Designing a minibinder against Enterococcus cecorum PTS sugar transporter subunit IIB

Target sequence: MISLVVINREIFSEKDIQSWCSRYRIQRIIVFSNNINNNSVKKMSLKLHKPSDVKLNLIADSNLEYFLKKICFIDENLMLIFDDAVTMSRIIKEMNYKEKVFINDFLLTNKTINPYYSNSEIIDAIKTLLENNNNVIFKKNIYSSEVNVARYLCEGVK

Starting minibinder: SSNYTAAQIKAMYKEAKADKKYLTRLLSKKLKSGNYKMEEVKEIISLINASKVKMKRLAAEYAALQ

Computed backbone of the complex, before any changes:
């Protein structure tokens, strides 16, 4: 069962990955992030910093379709890691996953999305996730506050 | 609960040892090439130390099952 969906292109600190896995009782981490998968230091950091009892799968683009056919049969609490909201929105929509997702790849100023610093592709990806009925939450890291993006995206226009 | 068997702990220890060996070779290759950033070198060293800590922890867990 998918329990946690996040964006991360960089190294997780040991404290952060341990806290994410503990809070959501994660049993397996699935990495769709090419920034992690294609970098030996980032891969090894995740492998060594995760809890010892948490399994790890690195999913290359060539294996993506095969893995997406198998993910529904995994009877474990899953953490999914994506590069950005654009990649997340495509794969989450393809899986028909309708639950909470955490994003952090835009600027949030005074609990609004700042249009001067936000990439239009990221805004479109957020709209795609909302149309897919996902609960889209801005969360910078495990310790930060959570902001429901749908409310502030609409109100920011007015 | 999810207690590991002695055989599982031994396999995890061997994997951590292989990871440490890989990281040590990666560090050596980067230093010999001269094509590296100090932040990258510091992170590799940190990961080598993390693999050592993991090996020590797994050895202690194995001993506790005796």

Every structure and outcome here was computed, and none was confirmed by experiment.

1. L47H replaced a leucine on the binder's second helix that rested against the target's Met44, Ser45 and Leu48. Predicted binding weakened sharply, and the starting design remained the working design. The model could not place the variant reliably, perhaps because a polar ring suited this greasy patch poorly.

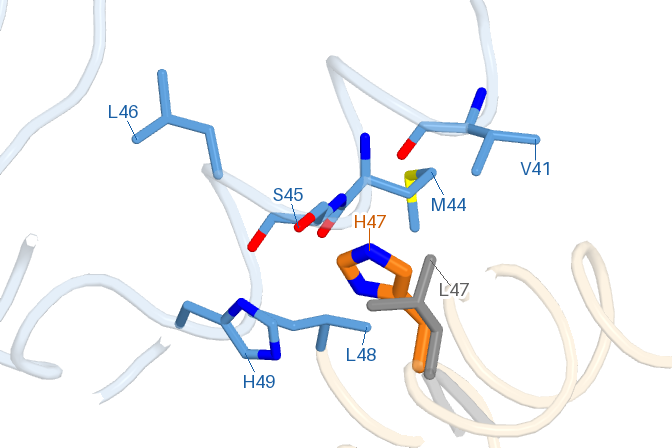
L47H overlaid on the earlier pose near Met44, Ser45 and Leu48, with the old side chain gray, the new one orange and target residues blue. In every panel, a dashed line is a polar contact in that particular model; the text follows the consensus of the predictions, so the two can differ.

2. Y22D changed a first-helix tyrosine that hydrogen-bonded to the target's Ser40 and lay against Met44. It was predicted to weaken binding and was dropped. No dependable pose emerged. Aspartate probably lacked both the reach for the serine and a surface to cover the methionine.

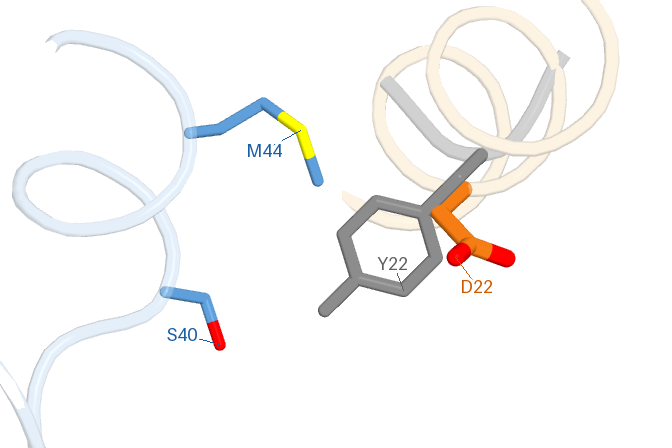
Y22D with the target's Ser40 and Met44.

3. I44A shortened a second-helix isoleucine that touched the target's Val41. Predicted binding strengthened, making this the working design. Alanine only grazed Val41, but binder Leu26 now met Ser40, and binder Glu40 and Glu43 hydrogen-bonded to Asn39 and Ser45, respectively. Some packing against the target's Lys47 and Asp53 was lost. Removing bulk may have let the helices settle closer around Ser40.

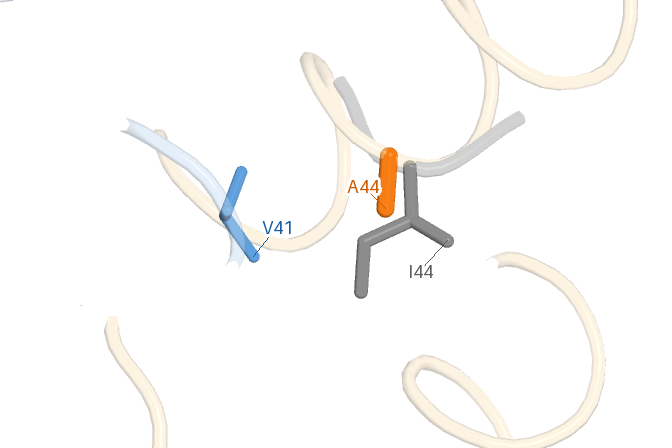
I44A with the target's Val41.

4. A50V enlarged a second-helix alanine that had no stable contact with the target. The variant was predicted to strengthen binding and was carried forward. Valine made no consistent contact in this model either, so the contacts left the gain unexplained.

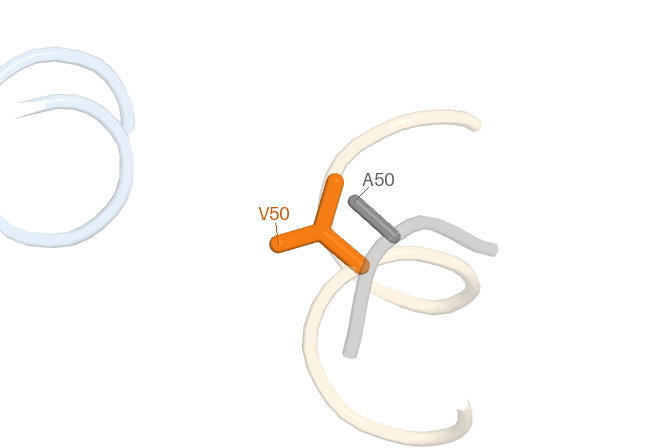
A50V, with no target residue close enough to draw.

5. M12Y and Y62H changed residues on the first and second helices, neither in regular contact with the target. Together they strengthened predicted binding, and both joined the working design. Tyr12 lay against the target's Ser52 and Asp53, as did binder Tyr4, while His62 stayed clear. Binder Glu15 regained packing with Lys47, and binder Glu39 no longer sat near the like-charged target Glu10, though some packing on Val41 and Ser45 disappeared. Extra aromatic cover for the target's loop plausibly helped, but neither mutation was tested alone.

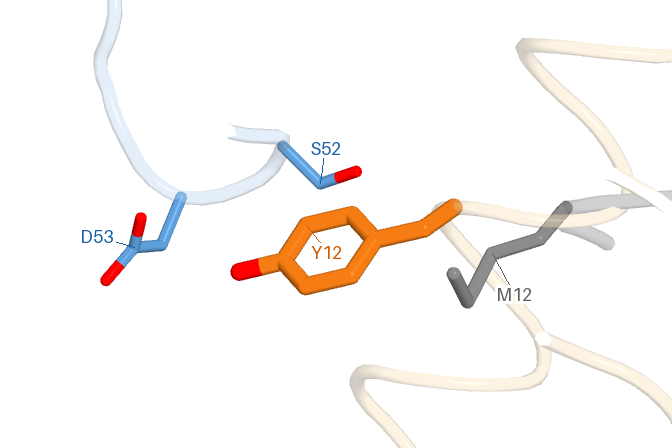
M12Y with the target's Ser52 and Asp53.

6. S51A removed the hydroxyl from a second-helix serine that brushed the target's Leu48. Predicted binding was essentially unchanged, and the working design kept its serine. Alanine sat against Leu48, and binder Arg57 formed a salt bridge with the target's Glu14, but these additions apparently counted for little.

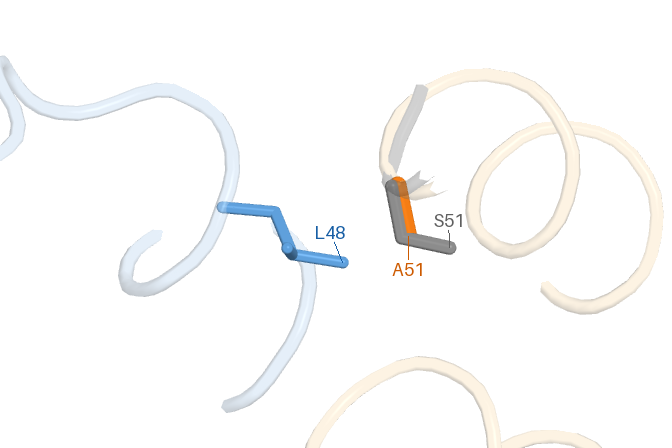
S51A with the target's Leu48.

7. E43R and K54S both fell on the second helix, where Glu43 lay against the target's Ile11 and Val41 and Lys54 hydrogen-bonded to the backbone of Leu48. The pair was predicted to weaken binding greatly and was discarded. The binder had no convincing placement. Either reversing the charge at 43 or shortening the side chain at 54 could have been responsible.

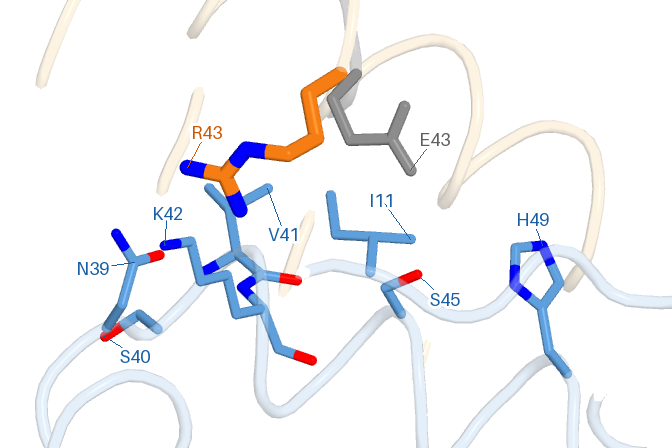
E43R overlaid on the earlier pose near the target's Ile11, Val41 and Ser45.

8. L47V trimmed the binder leucine that by now spanned the target's Met44, Ser45, Leu48 and His49. Predicted binding weakened, so leucine stayed. Valine reached only Ser45, and binder Leu26 lost Ser40, although the bridge from Arg57 to the target's Glu14 reappeared. Being nonpolar was evidently not enough, and the position seemed to need leucine's length too.

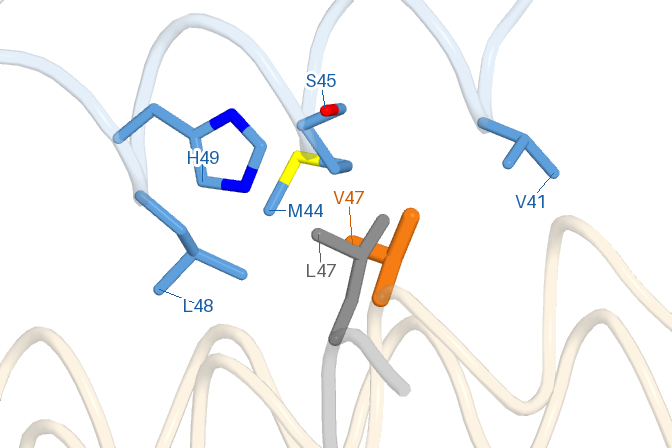
L47V with the target's Met44, Ser45, Leu48 and His49.

9. E15Y replaced a first-helix glutamate that leaned on the target's Lys47 and formed a salt bridge with it. The prediction was for much weaker binding, and the mutation was set aside. Tyrosine found no lasting partner, and binder Glu43 slipped away from Ile11. A neutral ring could not reproduce the charge pairing, which likely helped position the first helix.

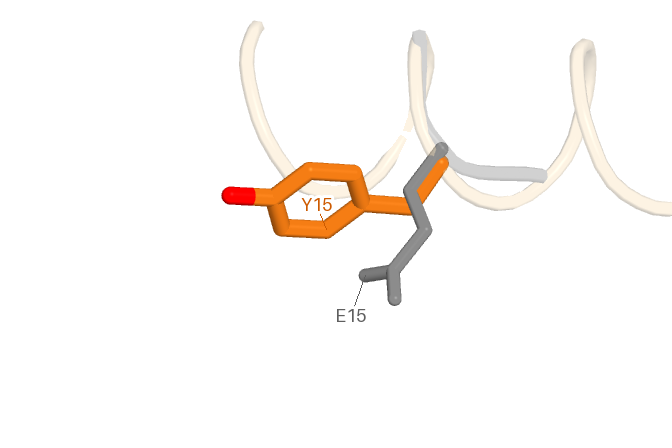
E15Y with the old binder overlaid on the new pose and no target residue close enough to draw.

10. K54E reversed the charge of the binder lysine that hydrogen-bonded to the target's Leu48 backbone. Predicted binding fell steeply, leaving the working design unchanged. The model settled on no trustworthy arrangement. Lysine can donate a hydrogen bond to a backbone carbonyl, whereas charged glutamate cannot, which may explain the loss.

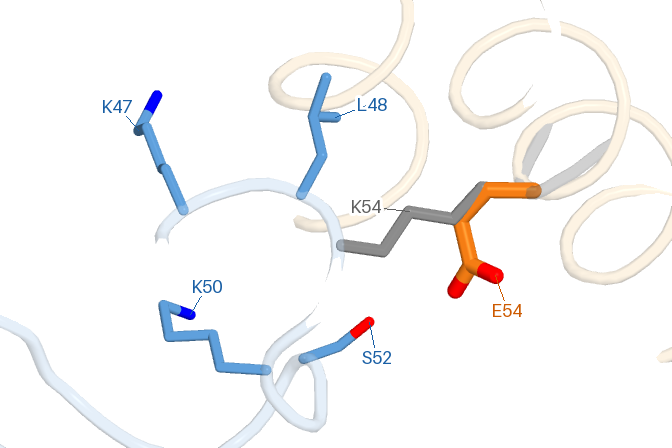
K54E overlaid on the earlier pose near the target's Lys47, Leu48 and Lys50.

11. Y4D altered a tyrosine in the binder's opening loop that covered the target's Ser52 and Asp53 and hydrogen-bonded to the latter. This was predicted to weaken binding and was not kept. Aspartate held no stable contact, binder Tyr12 lost Ser52, and binder Lys54 lost its bond to Leu48. Removing the ring and bringing a negative charge toward Asp53 probably loosened this end of the interface.

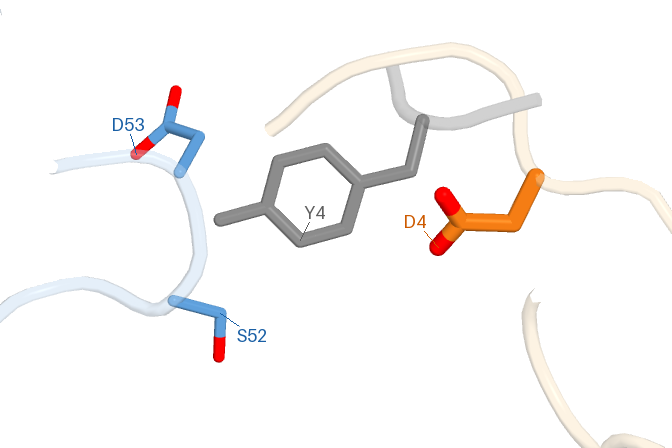
Y4D with the target's Ser52 and Asp53.

12. D19E added one carbon to a first-helix aspartate that nestled against the target's Met44, Lys47 and Leu48 and formed a salt bridge with Lys47. Binding was predicted to weaken substantially, so aspartate remained. The binder adopted a different pose, with Glu19 against Val41. Since the charge was preserved, the original site seemed to depend on a short side chain.

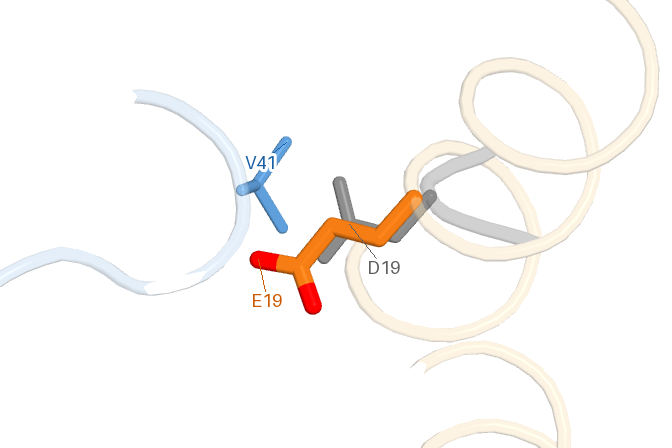
D19E with the target's Val41 and the old binder overlaid on the new pose.

13. K54A cut the binder lysine bonded to the target's Leu48 backbone down to a methyl group. It weakened predicted binding severely and was dropped. The docking was again uncertain. Alanine introduced no opposing charge, suggesting that losing lysine's long reach and hydrogen bond was damaging in itself, and that K54S could have sufficed for the loss in variant 7.

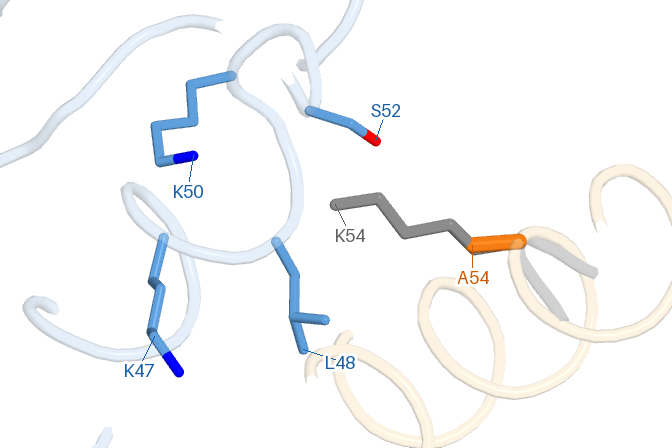
K54A overlaid on the earlier pose near the target's Lys47, Leu48 and Lys50.

14. S51A and L58F changed two second-helix residues: the serine that skimmed the target's Leu48 and a leucine with no regular target contact. The combination was predicted to strengthen binding and became the working design. Ala51 rested on Leu48 and Phe58 lightly touched Ser52, while binder Tyr4 gave up its contact with Ser52. Because S51A alone had made little difference, the gain probably came from phenylalanine or from the pairing, though so light a contact hardly explained it.

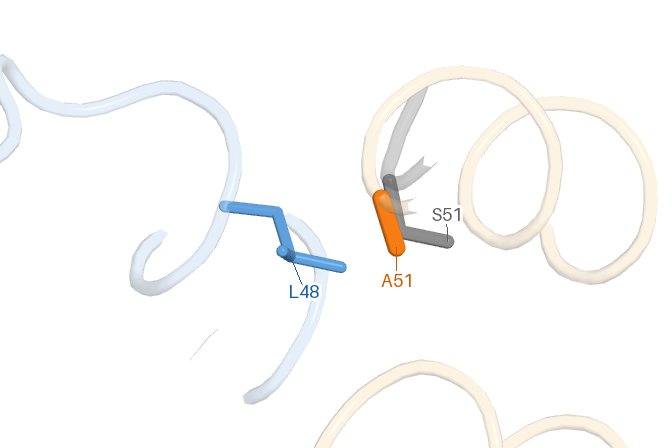
S51A with the target's Leu48.

15. L47D put an acid in place of the binder leucine contacting the target's Met44, Ser45, Leu48 and His49. A large drop in predicted binding followed, and leucine was retained. No reliable complex was obtained. Burying a charge against methionine and leucine would be costly, consistent with histidine and valine in pointing to a need for a sufficiently long nonpolar side chain.

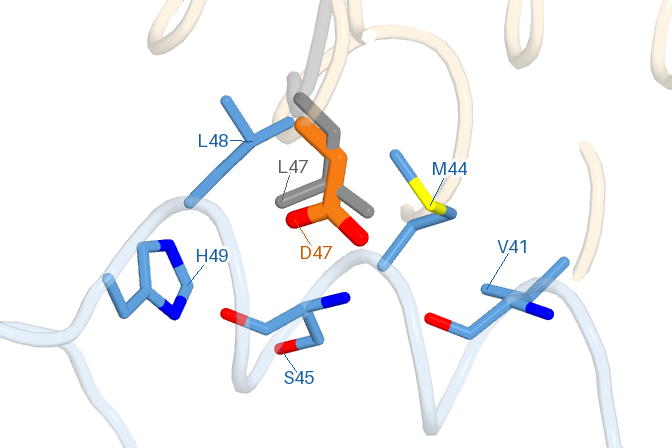
L47D overlaid on the earlier pose near the target's Met44, Ser45, Leu48 and His49.

16. D19K and V50T changed the binder aspartate paired with the target's Lys47, along with the valine that now lay against Leu48 and His49. Together they were predicted to weaken binding drastically, and neither was kept. The binder's position could not be established. Lysine may have been too long and repelled by Lys47, while threonine added polarity beside Leu48, but their effects could not be separated.

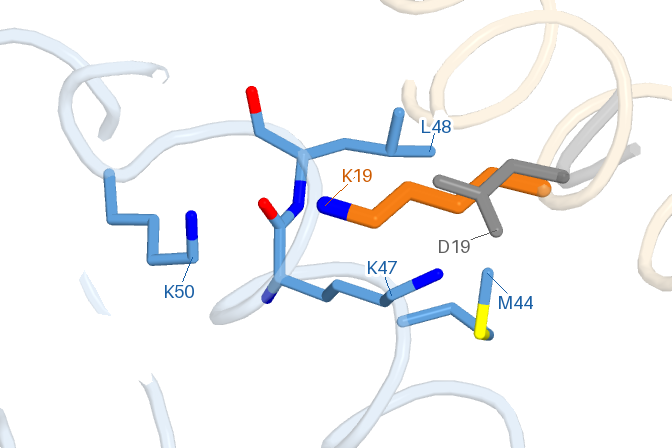
D19K overlaid on the earlier pose near the target's Met44, Lys47 and Leu48.

The best design overall was variant 14, carrying M12Y, I44A, A50V, S51A, L58F and Y62H. It had a confidently modelled interface and was predicted to bind far more strongly than the starting design.

Final sequence: SSNYTAAQIKAYYKEAKADKKYLTRLLSKKLKSGNYKMEEVKEAISLINVAKVKMKRFAAEHAALQ

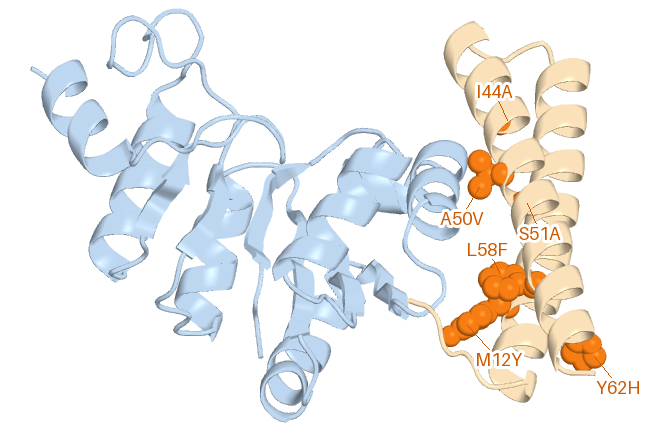
The final complex, with the target pale blue, the binder pale orange and side chains that differ from the start shown as orange spheres.

The predictions favored a binder that covered the target helix from Ser40 to His49, especially Met44 and Leu48. Binder Leu47 supplied a long nonpolar side chain at the center, with Leu23, Leu26, Val50 and Ala51 around it and a small alanine preferred at 44. Binder Glu15 and the short Asp19 paired with the target's Lys47, while Lys54 reached the Leu48 backbone. At the edges, binder Tyr22 engaged Ser40 and Met44, Glu43 met Ile11, Val41 and Ser45, and Tyr4 and Tyr12 covered the loop around Asp53.

The predictions argued against a polar or shorter residue at binder position 47, a longer one at 19, giving up Glu15 or Lys54, and trading Tyr4 or Tyr22 for aspartate.